# Substitutions in a minibinder against a DUF2787 protein

The target was a DUF2787 domain-containing protein from Alteromonadales.

Target sequence: MTIQINTEGLSVPVSKSFVGLLTSSLMKNNAIIDGVDEPNQSDVTANVNSITFNFRSPDYSAENGGYYPVEINIERQGDTWQLCYITDFAYVGSGYFTELAKNTDFDFTHDEFQSVLGIDRLSEAAEFYLIWEANFLEYAVNFEVFELSITHHD

Starting minibinder sequence: MPYSFSDDDLRTALEDHGFPAEDIDDLVEAVEAFFDSTDPFAPTSSEADAELFVDAAIELLRSFLERR

The predicted pose of the binder on its target:
Amino acid sequence: MTIQINTEGLSVPVSKSFVGLLTSSLMKNNAIIDGVDEPNQSDVTANVNSITFNFRSPDYSAENGGYYPVEINIERQGDTWQLCYITDFAYVGSGYFTELAKNTDFDFTHDEFQSVLGIDRLSEAAEFYLIWEANFLEYAVNFEVFELSITHHD
Amino acid sequence: MPYSFSDDDLRTALEDHGFPAEDIDDLVEAVEAFFDSTDPFAPTSSEADAELFVDAAIELLRSFLERR
Repeated sequence: MTIQINTEGLSVPVSKSFVGLLTSSLMKNNAIIDGVDEPNQSDVTANVNSITFNFRSPDYSAENGGYYPVEINIERQGDTWQLCYITDFAYVGSGYFTELAKNTDFDFTHDEFQSVLGIDRLSEAAEFYLIWEANFLEYAVNFEVFELSITHHD
Repeated sequence: MPYSFSDDDLRTALEDHGFPAEDIDDLVEAVEAFFDSTDPFAPTSSEADAELFVDAAIELLRSFLERR
């Protein structure tokens, strides 16, 4: 399945390489499930309105640290798809209780950036986003540290 | 942590960006918390990348303070 993700007018500079990772990963995932541009069950793709990409390093833990899991969500808008958020997660807490919580969040739907510094307009994070994205792509594409899981929603 | 600044370097950078002296201790703490929270996605190795990261963190901090 080939989809088009619209990045026009986004408050941070999402690169073609980032979009290409998402679209190529989706095509690869559909091929593994015996899907192609015309999947066996075209009704399933016709009902898909939201797609979530989860990049997780199997070695990441509260004890050892590592590469934070990343979740990216896109939603259908007519003939194209919109980027809704890019979020990473980190273990918080100490000792006998830790939990995985939102850490850095680029929220395109609400035009917000959230971090330990607080919440700001997404455009204020444009310089940080460039650094974050470059490092994410290096790890996901060049070092291949993540295992990818793709979830489809109605 | 990335290849980056000591506490004294952060103080100097914040002072050079015009932050009031009475706020510097709290601001250094905030920048350090941001570094710790972004560590795996911080610049990987170069001094130039580390300087860009510090500048980005300072600009985010300035935006938060101006919005208050």

All structures and binding outcomes described here were computed, not measured.

1. Ala56→Phe, in the binder's third helix, left predicted affinity about the same. The alanine had rested against target Glu127 and Phe128, whereas the ring lay against target Phe113, Ala125 and Phe128. Binder Leu60 meanwhile shifted from target Glu124 and Ala125 to Leu117 and Asp120, so the added bulk apparently rearranged the packing without improving it. The starting design remained the parent sequence, the best so far and the basis for the next variant.

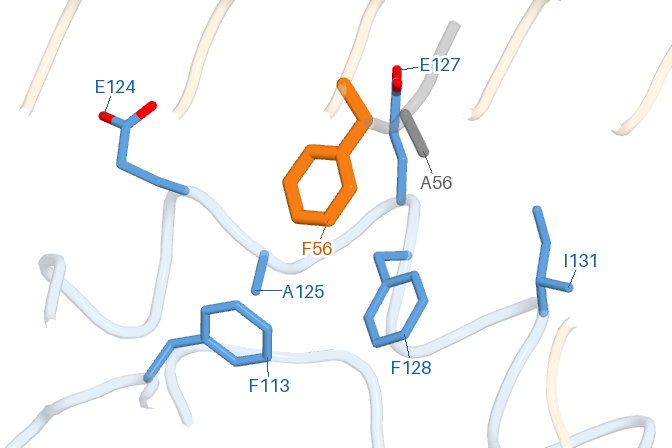
Ala56→Phe near target Phe113, Ala125 and Phe128, with the old side chain gray, the new one orange and target residues blue. Only one of the repeated predictions is pictured each time, with dashes for its possible hydrogen bonds; the discussion ignores those that don't recur across predictions.

2. With Leu60→Ile, also in helix 3, predicted affinity rose. Both side chains touched target Phe113 and Ala125, but isoleucine exchanged a contact with Glu124 for one with Leu117. Branching closer to the backbone may have suited this hydrophobic patch. Farther away, binder Asp39 replaced Pro40 as a hydrogen-bond partner of target Tyr139, and binder Phe41 moved onto target Gly66 and Tyr67, so the cause need not have been local. This variant became the parent sequence.

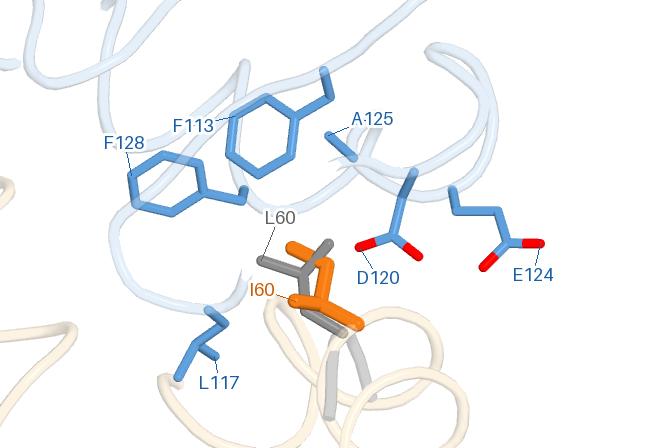
Leu60→Ile with target Phe113, Leu117, Glu124 and Ala125.

3. Thr44→Val and Ala56→Arg together made the modelled interaction much weaker. Binder Thr44, in the loop between helices 2 and 3, had made no lasting contact, while Ala56 had sat against target Glu127, Phe128 and Ile131. The variant could not be placed reliably on the target. A long, charged arginine may have fitted poorly where phenylalanine had been tolerated, but the loop substitution could also have been responsible. Neither was kept.

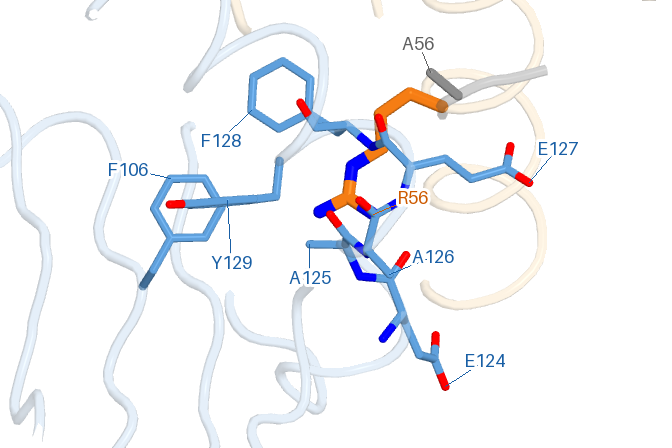
Ala56→Arg, overlaid on the parent's pose, near target Glu124, Glu127 and Phe128.

4. Phe41→Pro, at the end of helix 2, caused a large fall in predicted affinity. In the parent, the ring had touched target Gly66 and Tyr67, and the residue's backbone had hydrogen-bonded to target Tyr139. No dependable bound arrangement emerged for the variant. Proline removes the aromatic ring and the backbone NH and restricts the chain's geometry, any of which could have mattered. The parent sequence stayed as it was.

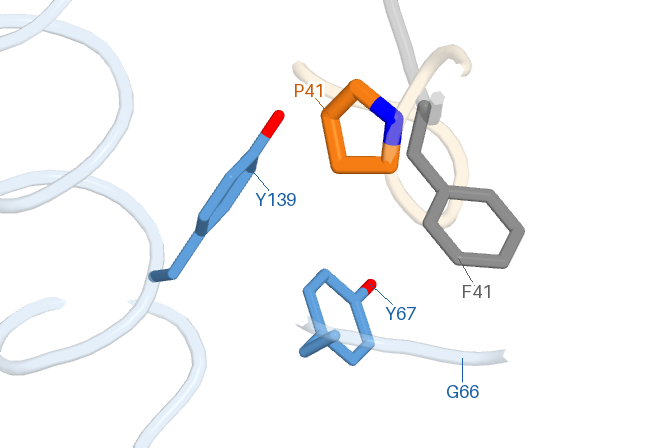
Phe41→Pro, overlaid on the parent's pose, beside target Gly66, Tyr67 and Tyr139.

5. The loop substitution Thr44→Leu weakened the modelled interaction. Neither residue made a persistent contact with the target. Elsewhere, binder Ala56 lost its backbone hydrogen bond to target Phe128 and its contact with Ile131, while binder Leu61 gained a contact with target Leu117. The loop may therefore have influenced how helix 3 was seated, another reason not to blame arginine alone in variant 3. Thr44 was retained.

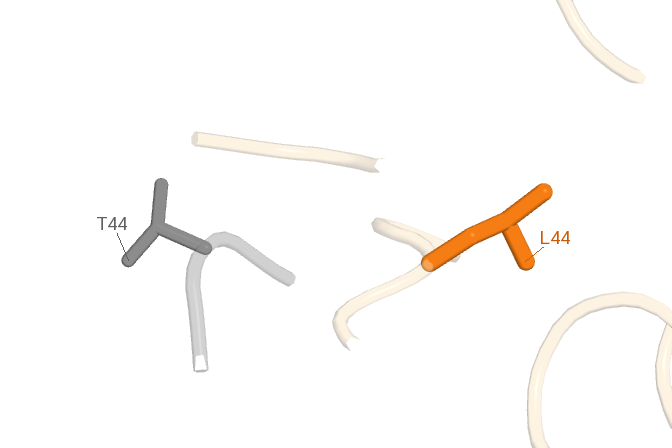
Thr44→Leu, with the parent overlaid on the variant's pose and no target residue near enough to draw.

6. After Phe64→Gln in helix 3, predicted affinity rose sharply. Phenylalanine had simply leaned on target Leu117. Glutamine hydrogen-bonded to that residue's backbone and to target Asp120, against which it also packed. Its amide probably satisfied polar groups that a hydrocarbon ring could not, since even a hydrophobic residue such as leucine has a polar backbone. Binder Phe41 also returned from target Gly66 and Tyr67 to Tyr68 and the aromatic residues nearby. Gln64 joined Ile60 in the parent sequence.

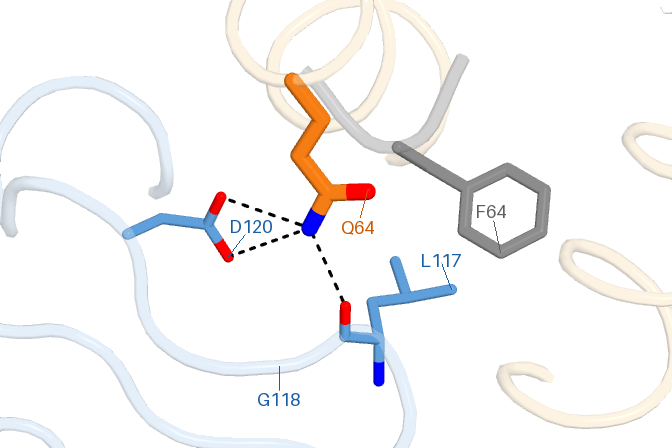
Phe64→Gln with target Leu117, Gly118 and Asp120.

7. Phe41→Pro, made in this new parent, left the modelled interaction far weaker. This time the ring had occupied a largely aromatic pocket formed by target Tyr68, Val70, Asp88, Trp132, Phe136, Tyr139 and Phe146, with a backbone hydrogen bond to target Asn135. The variant had no trustworthy placement, plausibly because proline was too small to fill that pocket. It was discarded.

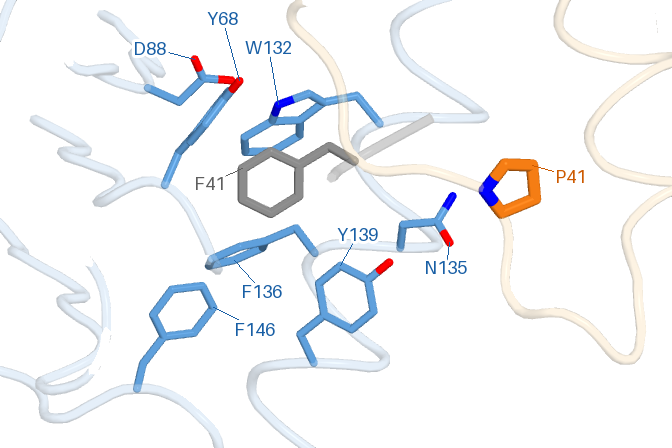
Phe41→Pro, overlaid on the parent's pose, among target Tyr68, Trp132, Phe136, Tyr139 and Phe146.

8. Ala30→Arg in helix 2 and Glu59→Lys in helix 3 together raised predicted affinity. Ala30 had only grazed target Leu117, whereas arginine reached its backbone and formed a hydrogen bond. Glu59 had touched target Glu124 and Glu127 and hydrogen-bonded to the latter's backbone, but this brought two negative charges close together. Lysine kept the Glu127 contact without that repulsion. Either substitution could have supplied the gain, which came despite a lost hydrogen bond between binder Ser63 and target Glu124. Both entered the parent sequence.

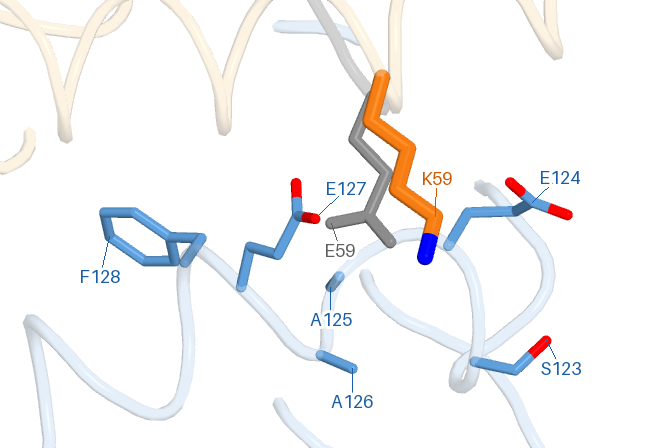
Glu59→Lys beside the target stretch from Ser123 to Phe128, including Glu124 and Glu127.

9. Pairing Pro43→Ser in the loop with Ser63→Tyr in helix 3 lowered predicted affinity. At position 43, packing against target Asn135 gave way to a backbone hydrogen bond with it, and neighboring binder Ala42 lost contact with target Phe128. Tyrosine lay against target Glu124, as serine had. A more flexible loop or an awkwardly bulky tyrosine could have explained the fall, but their effects were not separated. Neither was carried forward.

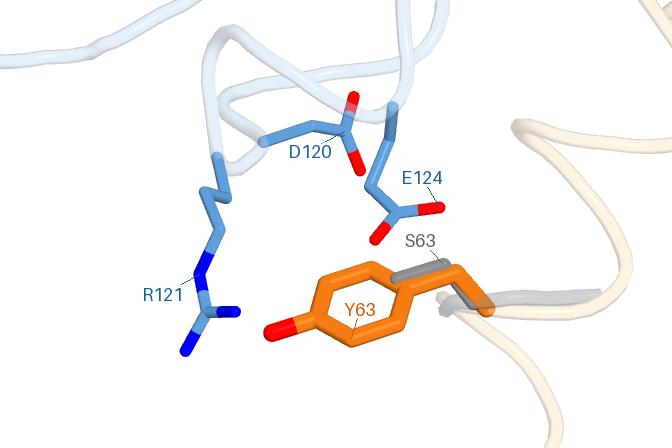
Ser63→Tyr near target Asp120, Arg121 and Glu124.

10. Ser6→Thr with Ser63→Gly made no appreciable difference to the modelled interaction. Binder position 6, in a loop near the N-terminus, had no stable target contact before or after. Glycine gave up most of the contact with target Glu124, which instead formed a salt bridge with binder Arg67. The Ser63 side chain thus seemed dispensable, or its loss was compensated. The parent sequence was unchanged.

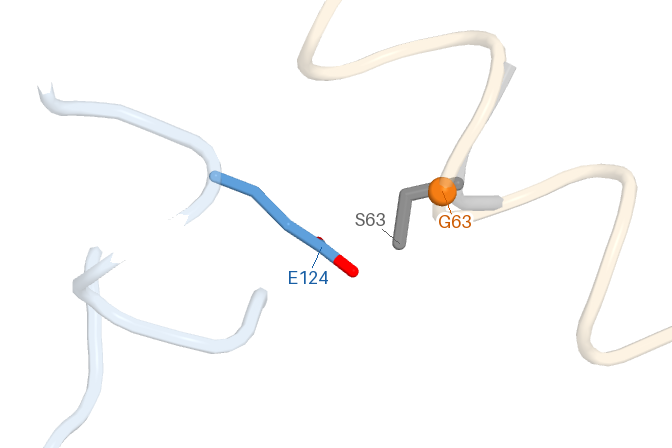
Ser63→Gly beside target Glu124.

11. With Ser45→Met, predicted affinity fell. This loop position did not steadily touch the target in either form. Nevertheless, binder Pro40 lost its backbone hydrogen bond to target Tyr139, and binder Phe41 lost both its bond to target Asn135 and its contact with Asp88. As at position 44, a larger hydrophobic side chain appeared to disturb the interface indirectly. Ser45 stayed.

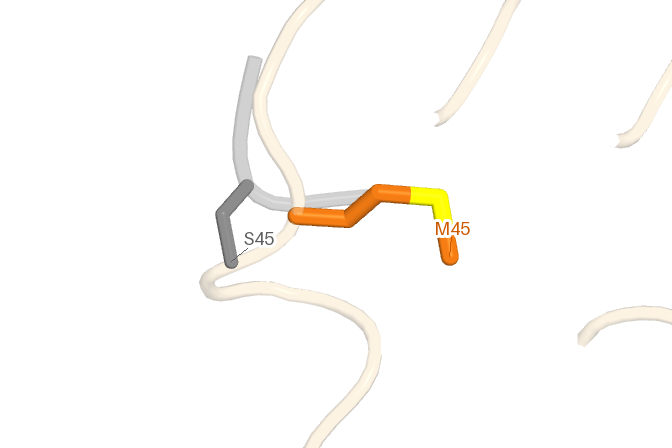
Ser45→Met, with no target residue close enough to be shown.

12. Phe41→Pro, now in the parent carrying Arg30 and Lys59, weakened the modelled interaction. Proline made a backbone hydrogen bond to target Tyr139, but the ring's packing in the aromatic pocket and the bond to target Asn135 were gone. Binder Asp39 picked up contacts with target Tyr67 and Tyr68, which apparently could not make up for the vacated pocket. The penalty was smaller than in the earlier parents, but Phe41 was again retained.

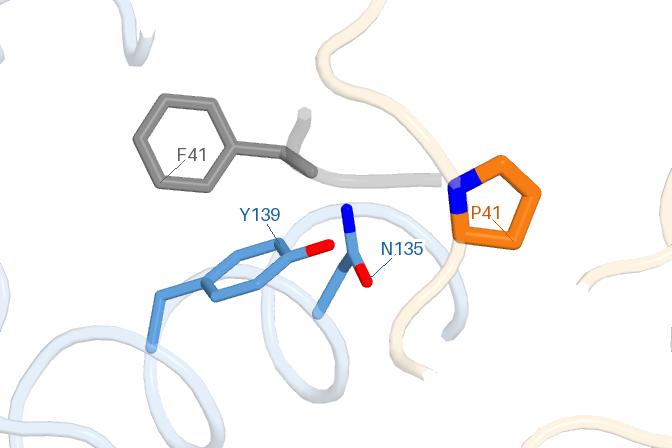
Phe41→Pro near target Asn135 and Tyr139, with the parent overlaid on the variant's pose.

13. Phe34→Leu, in helix 2, reduced predicted affinity. The ring had spanned target Phe113, Ser115, Val116, Leu117 and Phe128, and leucine no longer reached Phe113 or Ser115. Binder Phe41 also slipped away from target Tyr68 and Val70. Hydrophobic character alone seemed insufficient at position 34, where the broad ring may have helped to seat the whole helix. The substitution was dropped.

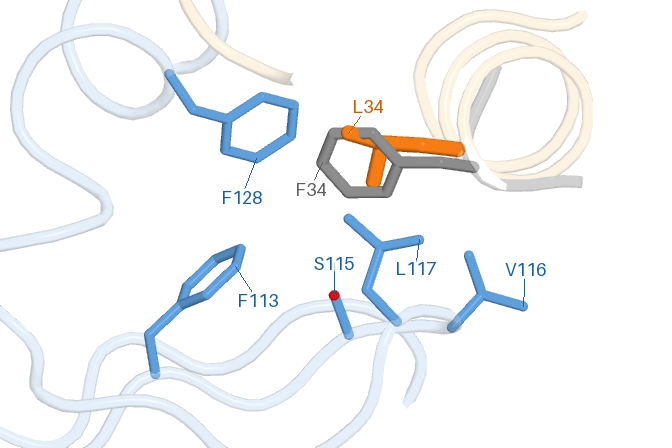
Phe34→Leu against target Phe113, Ser115, Val116, Leu117 and Phe128.

14. Following Ser37→Ala in helix 2, predicted affinity held roughly steady. Both residues touched target Val116 and hydrogen-bonded to target Tyr68 and Asn103. Those bonds came from the binder's backbone, which probably explained why removing the hydroxyl mattered so little. The parent sequence kept its serine.

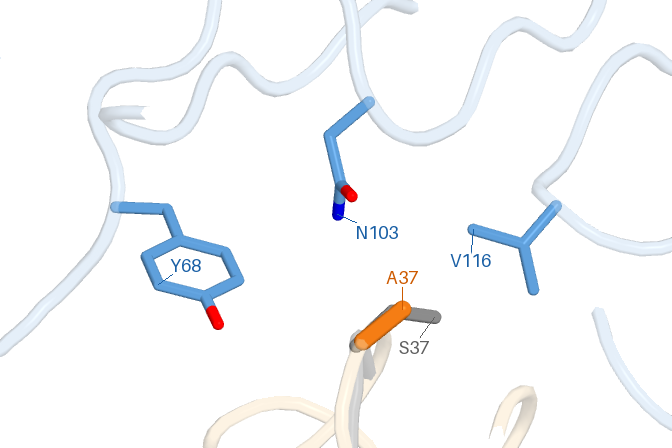
Ser37→Ala with target Tyr68, Asn103 and Val116.

15. Leu52→Ala and Ser63→Gly, both in helix 3, left the modelled interaction about as strong as before. Position 52 only brushed target Ile131 with either side chain. Glycine again loosened the contact with target Glu124, and binder Arg67 again formed a salt bridge there. Both positions appeared peripheral, and neither substitution was adopted.

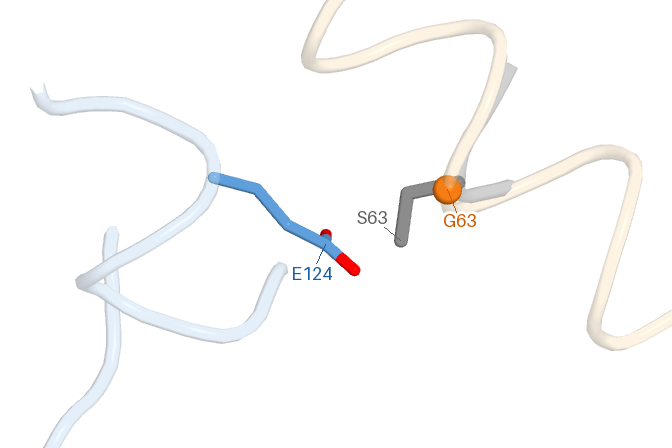
Ser63→Gly and the neighboring target Glu124.

16. When Ser37→Ala was combined with Phe53→His, predicted affinity fell steeply. Ala37 preserved the serine's contacts. In helix 3, Phe53 had packed against target Phe128, whereas histidine touched target Ile131 instead. Because Ser37→Ala alone had been neutral in the same parent, histidine was the likely cause, perhaps because its smaller, more polar ring suited this hydrophobic surface poorly. The variant was set aside.

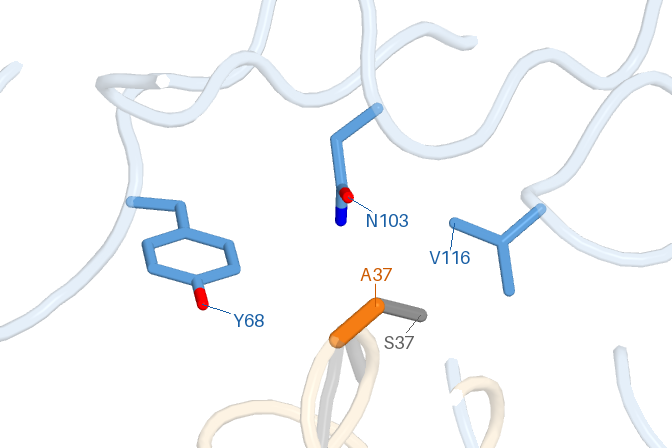
Ser37→Ala shown alongside target Tyr68, Asn103 and Val116.

The best design overall was variant 8, which carried Ala30→Arg, Glu59→Lys, Leu60→Ile and Phe64→Gln. Its predicted affinity was far above that of the starting design, and its interface was modelled with confidence.

Final sequence: MPYSFSDDDLRTALEDHGFPAEDIDDLVERVEAFFDSTDPFAPTSSEADAELFVDAAIKILRSQLERR

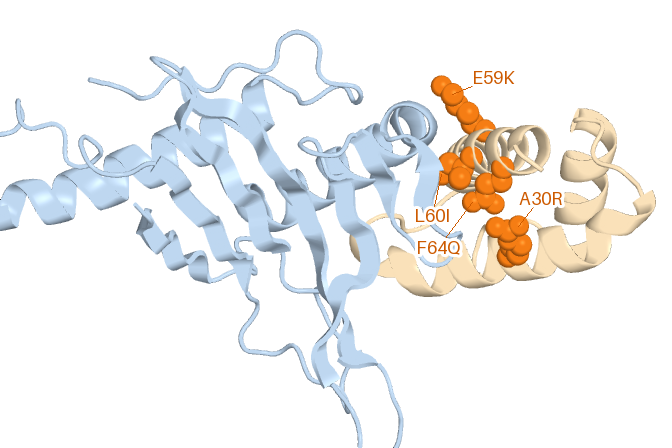
The final complex, with the target pale blue, the binder pale orange and side chains that differ from the start as orange spheres.

The predictions favored a binder built around large aromatic side chains: Phe41 in the pocket lined by target Tyr68, Trp132, Phe136 and Tyr139, Phe34 across target Phe113, Leu117 and Phe128, and Phe53 against target Phe128. At binder position 60, they preferred isoleucine to leucine. Around this hydrophobic center they favored polar partners, most clearly Gln64 for target Asp120 and the Leu117 backbone. Arg30 and Lys59 were favored as a pair, one donating a hydrogen bond to that same backbone and the other placing a positive charge by target Glu127.

Binder positions 37, 52 and 63 tolerated smaller residues, and position 56 accepted phenylalanine, all without predicted gain. The predictions argued against proline at 41, leucine at 34 and probably histidine at 53, and against bulky hydrophobic residues at loop positions 44 and 45, even though these made no steady target contact. They also disfavored Val44 with Arg56 and Ser43 with Tyr63, although those substitutions were seen only as pairs.